A binder for this site on molybdenum cofactor guanylyltransferase from Sphingomonadaceae had to settle onto glycine-rich loops and short stretches of helix, where bare backbone, charged groups and hydrophobic side chains lay close together. Covering such a surface displaces water from polar groups, a cost that new contacts must repay.

Target sequence: MRILVLAGGEGRRIGGLKPQRLLGGESLLDRALRFARAWSDEVEVADGGSDAPGIGGPLGAVAGALAKGGDFLTIACDMPFLPHDLAERLARTEAAAALAESGGRLHPVCALWRARAADGLAAYLATGRRSLHGFAEAVGYEAVEWGTDPVDAFFNINDEDDLARAEAMLSNAL

The starting design was a helical minibinder of 68 residues: MSPEDLRKVKRLARDFVEDNAIGVDPEDYFEHFVADLLFLLRKRGFDVTEEEVREIAREAVDEYKRRR

Predicted starting complex, target first:
Amino acid sequence: MRILVLAGGEGRRIGGLKPQRLLGGESLLDRALRFARAWSDEVEVADGGSDAPGIGGPLGAVAGALAKGGDFLTIACDMPFLPHDLAERLARTEAAAALAESGGRLHPVCALWRARAADGLAAYLATGRRSLHGFAEAVGYEAVEWGTDPVDAFFNINDEDDLARAEAMLSNAL
Amino acid sequence: MSPEDLRKVKRLARDFVEDNAIGVDPEDYFEHFVADLLFLLRKRGFDVTEEEVREIAREAVDEYKRRR
């Protein structure tokens, strides 16, 4: 199964290039790649260069991957504590898309996309919408829930406070 | 819109922008955010106008940019 690491584009993240920010001495991107490579030999970074032309954002990366055929998993590099059973549990679904969920919130950037999801892309784009959640709704999705106790495995890093919290979580489990 | 509904709508908009701004300049995609939020909020049963959604999206994008 292919894995697509959503690293984002240029320059509007913590200190510029968010995938290069360090957590426990390891870049967020390198950490995400290490996790993905435990599940697959076929790992690609989506950094804007391979996105489908004219779409952009996370949907642009998904559209580019759909054009290659086959099923694939997306993960975000700003979620440093992803659960080790992510791929296995998402793969147990049969829907065109399987989205991770925790704490009552869907995480469309952590999802399994089946090849047949491509059949709904042109119609979805014609609506003027571009969200991943909206695309998942358009093709049919199933949510797979993880608990948040003792921690939310889908915790994401958006700013310096989040990074500080992630460093604390890495060193002592609080 | 009631104050309670407005709080819920603003939280949904904040979460929406966080999930969908990866790899884009949120100003370039502003109209797509408005279109998506309008659809999402109406599907959830909120009685919103496009003008209201545009203002909510503006605030969410501005907050997103301030946190970065």

All structures were computed, and each mutation's effect was inferred from the predicted interface rather than measured. Every trial mutated the binder and was compared with the best design so far, which was replaced only when a variant improved on it.

The first trial was A35Y/D36E, in the binder's second helix. A35 had no steady contact, while D36 formed a salt bridge with target R129 and hydrogen bonds to the R130–S131 backbone and to S131 itself. In this binder, the pair reduced predicted binding. No reliable pose emerged. A longer acid may have overshot its partners, or tyrosine may have crowded the loop.

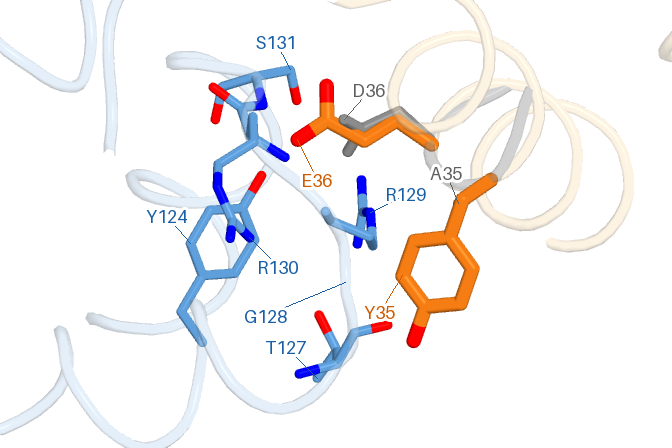
A35Y/D36E overlaid on the earlier pose near target R129, R130 and S131, with old side chains gray, new ones orange and target residues blue. Dashes in these pictures mark polar contacts in a single prediction; the text goes by what most predictions agree on, which may be fewer bonds.

D25E lengthened a loop residue that grazed target R12. It rendered the binder about as sticky as before in the model and was not kept. Glutamate also only brushed R12, presenting the same charge at the edge of the interface.

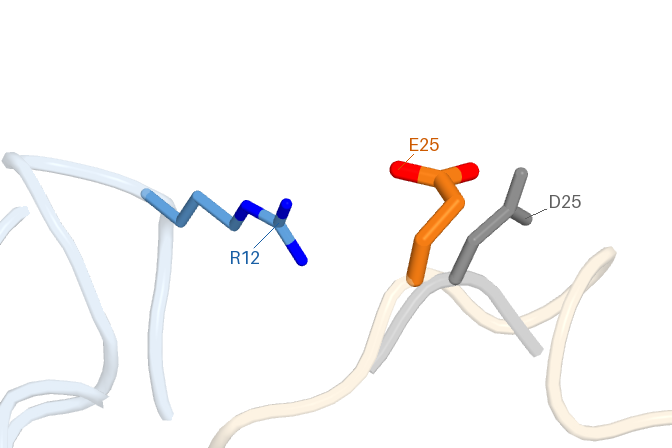
D25E beside target R12.

Next came H32P/R68H. H32, in the second helix, lay against target R130 and hydrogen-bonded to the G128 backbone. The terminal R68 hydrogen-bonded to target N158 but sat near the like-charged K18. The thing to know about this pair is that it strengthened the predicted interaction, so it was carried forward. P32 still rested on R130, H68 hydrogen-bonded to the target's G16 backbone, and binder L40 and K43 gained packing on target H133 and E137. Relief of charge repulsion may have helped, though neither mutation was tested alone.

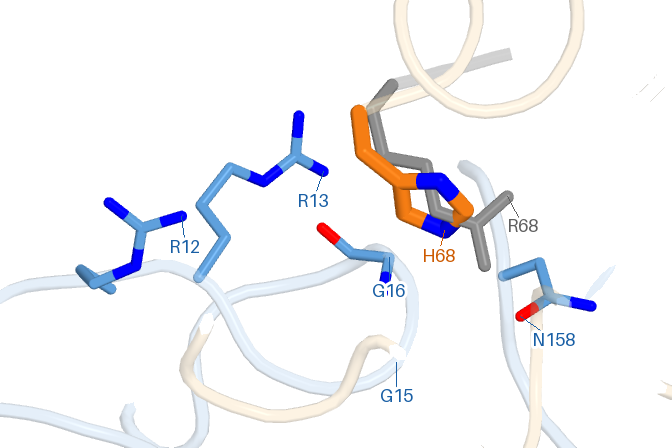
R68H near target G15, G16 and N158.

E18M/I22S altered a first-helix glutamate that hydrogen-bonded to target N158 and a loop isoleucine that leaned on target P58. The variant was classed as reducing predicted affinity, and its placement became uncertain. Losing either the polar bond or the hydrophobic cover on P58 could have been responsible.

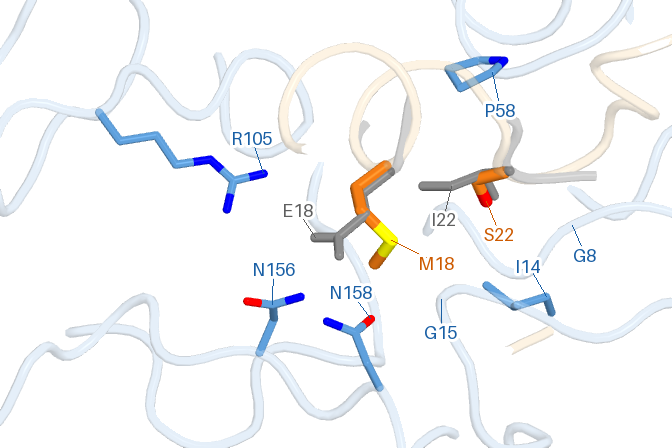
E18M/I22S overlaid on the earlier pose near target P58, N156 and N158.

In D25S/P32T, the aspartate had no steady partner and the proline rested on target R130. The mutations severely compromised predicted affinity, leaving no dependable pose. Removing the loop's charge and giving up proline's rigidity were both plausible causes.

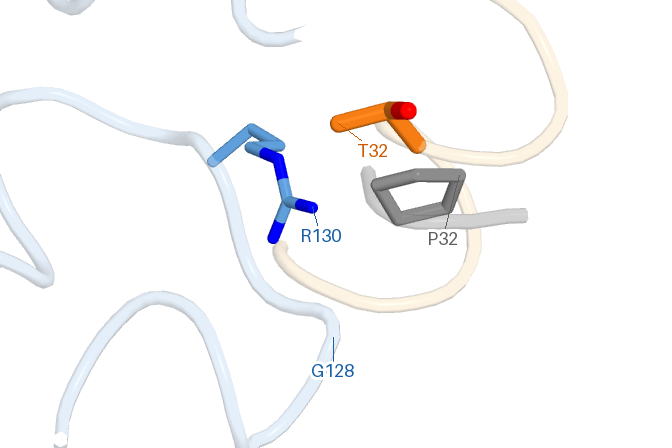
P32T beside target G128 and R130.

D36V replaced the aspartate that paired with target R129 and hydrogen-bonded to Y124, S131 and the loop backbone. Of the two designs, the best design so far was predicted to bind far better. The variant could not be placed confidently. Valine's side chain accepts no hydrogen bonds, which probably left the target's donors unsatisfied.

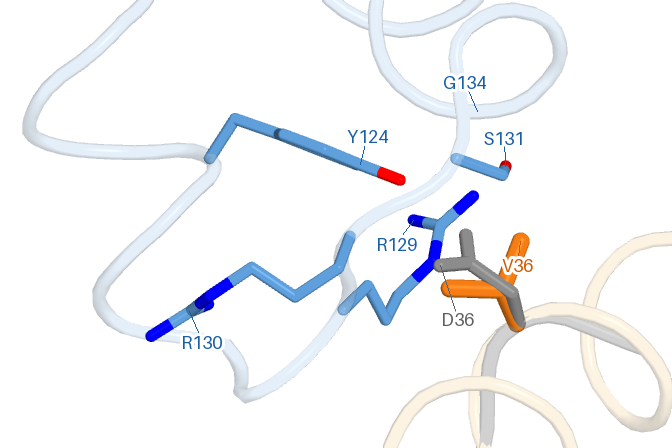
D36V overlaid on the earlier pose among target Y124, R129, R130 and S131.

N20D changed a first-helix asparagine that lay against target S131 and hydrogen-bonded to the L132 backbone. In this binder, it lowered predicted binding, and the pose became unreliable. Aspartate is nearly the same shape, so the cost of burying a charge was a likely explanation.

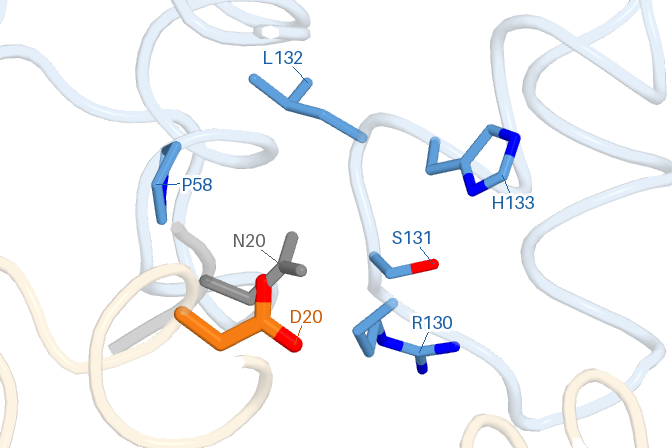
N20D near target S131, L132 and H133.

D25Q put a neutral amide at the loop position, where aspartate had no lasting contact. It made the binder less sticky in the model, with no settled pose. Direct contacts did not explain this. Since glutamate had been tolerated, negative charge may have mattered at longer range, perhaps toward target R12.

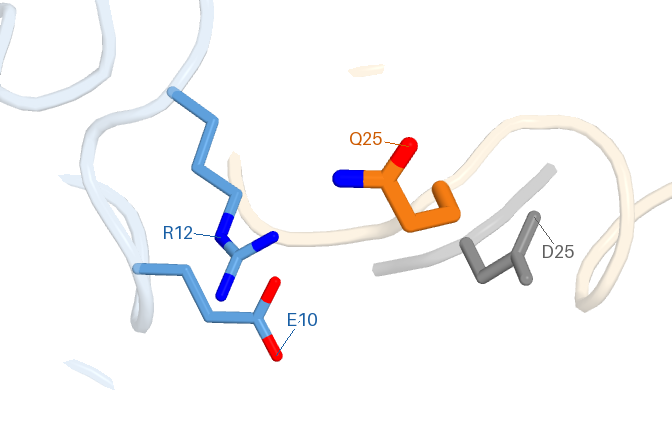
D25Q near target E10 and R12.

F39K replaced a second-helix ring lying against target R129 and E137. The key point was that it greatly weakened the predicted interaction. No trustworthy pose remained. Although lysine might have paired with E137, it probably sacrificed broad packing and brought positive charge close to R129.

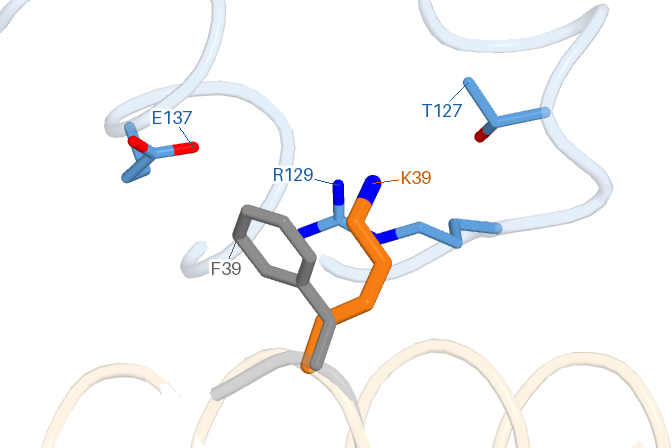
F39K overlaid on the earlier pose near target T127, R129 and E137.

G23E/H68N changed a loop glycine that skimmed target G8, G9, R12 and R13, along with the histidine bonded to the target's G16 backbone. This variant fell into the affinity-reducing class by prediction and lacked a clear pose. Glutamate may not have fitted beside the target loop, but the loss of histidine could also have contributed.

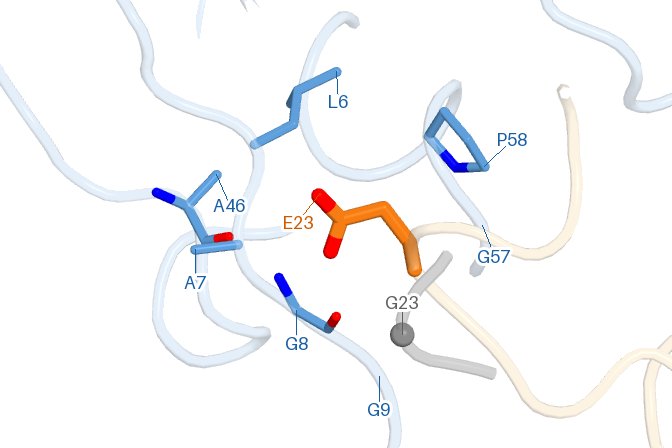
G23E near target G8, G9, G57 and P58.

N20M exchanged the asparagine at target S131 and L132 for a flexible hydrophobic residue. The mutation boosted predicted affinity and was kept. Methionine barely reached target P58 and S131, and the backbone hydrogen bond disappeared. However, binder I22 gained packing on target L6 and V109, and binder E18 bonded to target N156, while binder V24 left target G56. The benefit seemed to come from neighbors resettling.

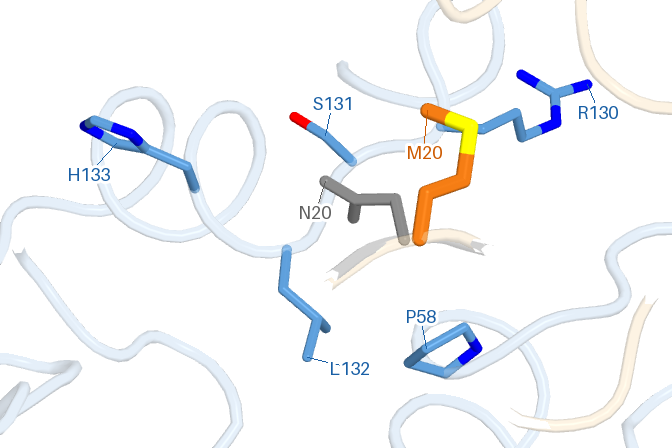
N20M near target P58, S131 and L132.

L12F/A35L enlarged a residue in each of the first two helices. L12 had no regular contact, and A35 only grazed target R129. Between this variant and the best design so far, the variant was the far better predicted binder and took its place. F12 met target H133, L35 covered G128, and binder L40 reached G134, although binder Y29 lost its hydrogen bond to the target's I55 backbone. Together, the larger side chains probably filled gaps at the interface.

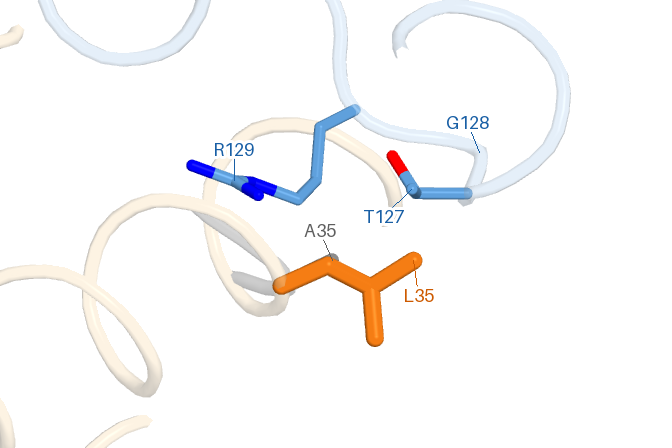
A35L beside target T127, G128 and R129.

D36N/L40R altered the aspartate bonded to target Y124 and R129–S131, and the leucine a turn away that lay on target H133, G134 and E137. In this binder, the combination sharply reduced predicted binding, and no credible pose was found. Asparagine could not form the salt bridge, and arginine put charge into a packed spot. Either might have been enough.

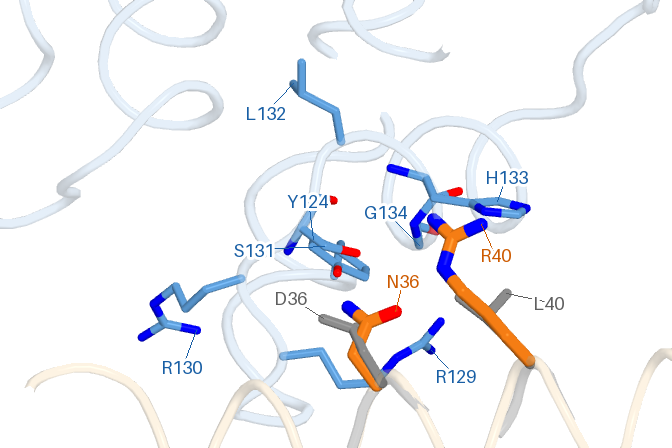
D36N/L40R overlaid on the earlier pose near target R129, S131, H133 and G134.

In D19M/L35F, the first-helix aspartate had paired with target R105 and touched V109, while the leucine covered target G128. The pair rendered the binder much less sticky in the model, without a convincing pose. Losing the salt bridge was one likely cause. An aromatic ring at 35 may also have been too bulky, though both rings tried there came with another mutation.

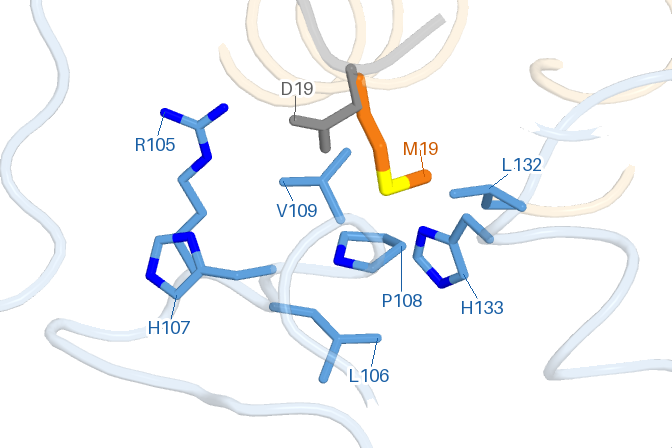
D19M overlaid on the earlier pose near target R105, P108 and V109.

D36F put an aromatic ring in place of the carboxylate held by target Y124, R129 and S131. What mattered was that it drastically weakened the predicted interaction. The binder again had no reliable placement. As with valine, hydrophobic bulk apparently could not substitute for the polar network.

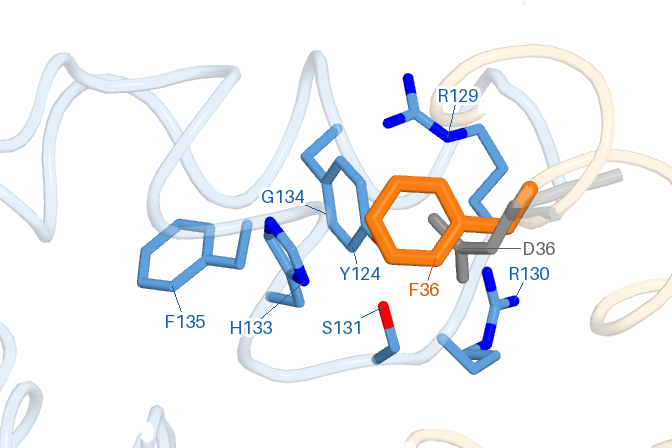
D36F overlaid on the earlier pose among target Y124, R129, S131 and G134.

M20N restored asparagine where methionine now just brushed target P58. The mutation was classed as enhancing predicted affinity and was carried forward. N20 regained its packing on target S131 and its bond to the L132 backbone. Meanwhile, binder F12 left target H133, E18 lost a salt bridge to target R105, and H68 lost a bond to the target's N158 backbone. L12F/A35L had arrived since the opposite swap, so the preference at 20 seemingly depended on its surroundings.

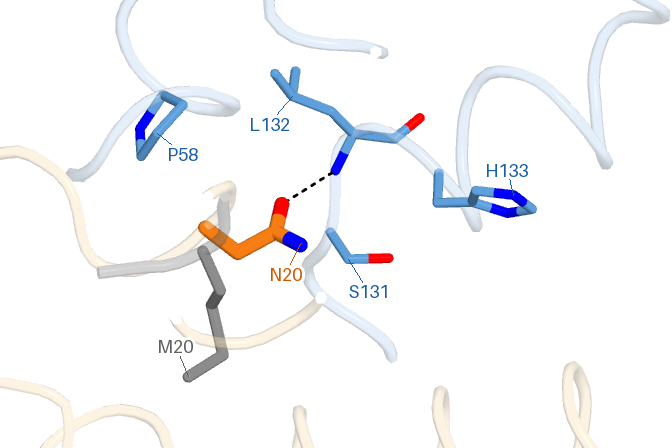
M20N near target P58, S131 and L132.

E18Q neutralized a glutamate that now lay against target N158 and near the like-charged D78. The mutation left predicted affinity about the same and was not kept. Glutamine hydrogen-bonded to both residues, but this tidier chemistry brought no evident gain, perhaps because the acid had also been attracted to nearby target R105.

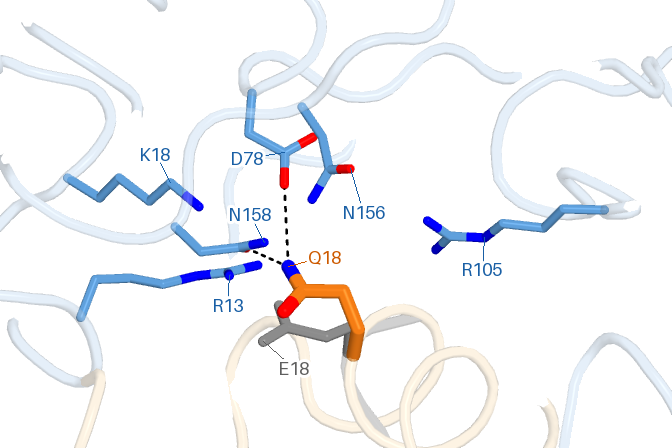
E18Q near target D78, R105 and N158.

D15N removed the charge from a first-helix residue that packed and paired with target R105. Neither the variant nor the best design so far was clearly the better predicted binder, so the mutation was dropped. N15 hydrogen-bonded to R105, and binder E18 picked up a salt bridge to it, which probably compensated.

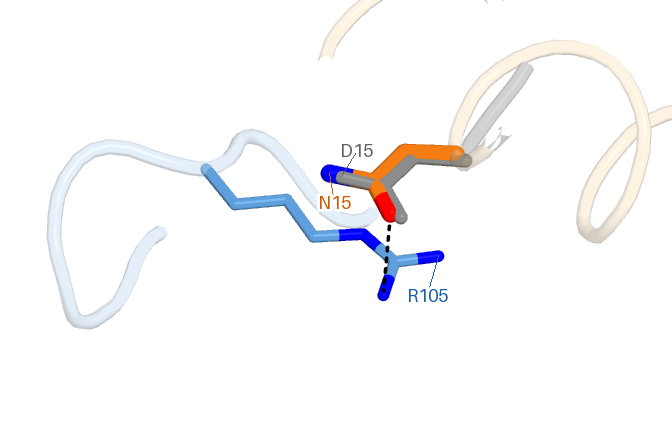
D15N beside target R105.

The best design overall came from the M20N trial and carried L12F/H32P/A35L/R68H relative to the start. It had a confidently modelled interface and was predicted to bind far better than the starting design: MSPEDLRKVKRFARDFVEDNAIGVDPEDYFEPFVLDLLFLLRKRGFDVTEEEVREIAREAVDEYKRRH

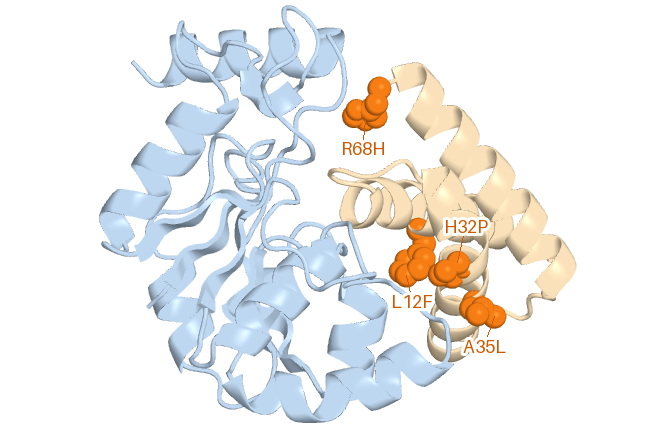
The final complex, with the target pale blue, the binder pale orange and side chains that differ from the start as orange spheres.

Above all, the predictions favored aspartate at binder position 36, pairing with target R129 and accepting hydrogen bonds from Y124, S131 and the loop backbone. Around it they favored nonpolar packing: P32 on target R129 and R130, L35 on G128, F39 on R129 and E137, and L40 on H133 and G134, with binder K43 pairing with target E137. Binder D19 supplied an acid for target R105, I22 covered target L6 and P58, and V24 and Y29 lay on target G56. Several of these preferences rested on paired mutations or on contacts alone, and F12 and H68 had no steady contacts in the final model.

Position 20 suited a neutral residue, with asparagine preferred in the final setting. Position 25 did best with an acid, while 15 and 18 each tolerated an amide. The predictions argued against hydrophobic residues at 36, lysine at 39, aspartate at 20 and loss of charge at 25. More tentatively, they disfavored aromatics at 35, arginine at 40, glutamate at 23, and giving up D19, I22 or P32.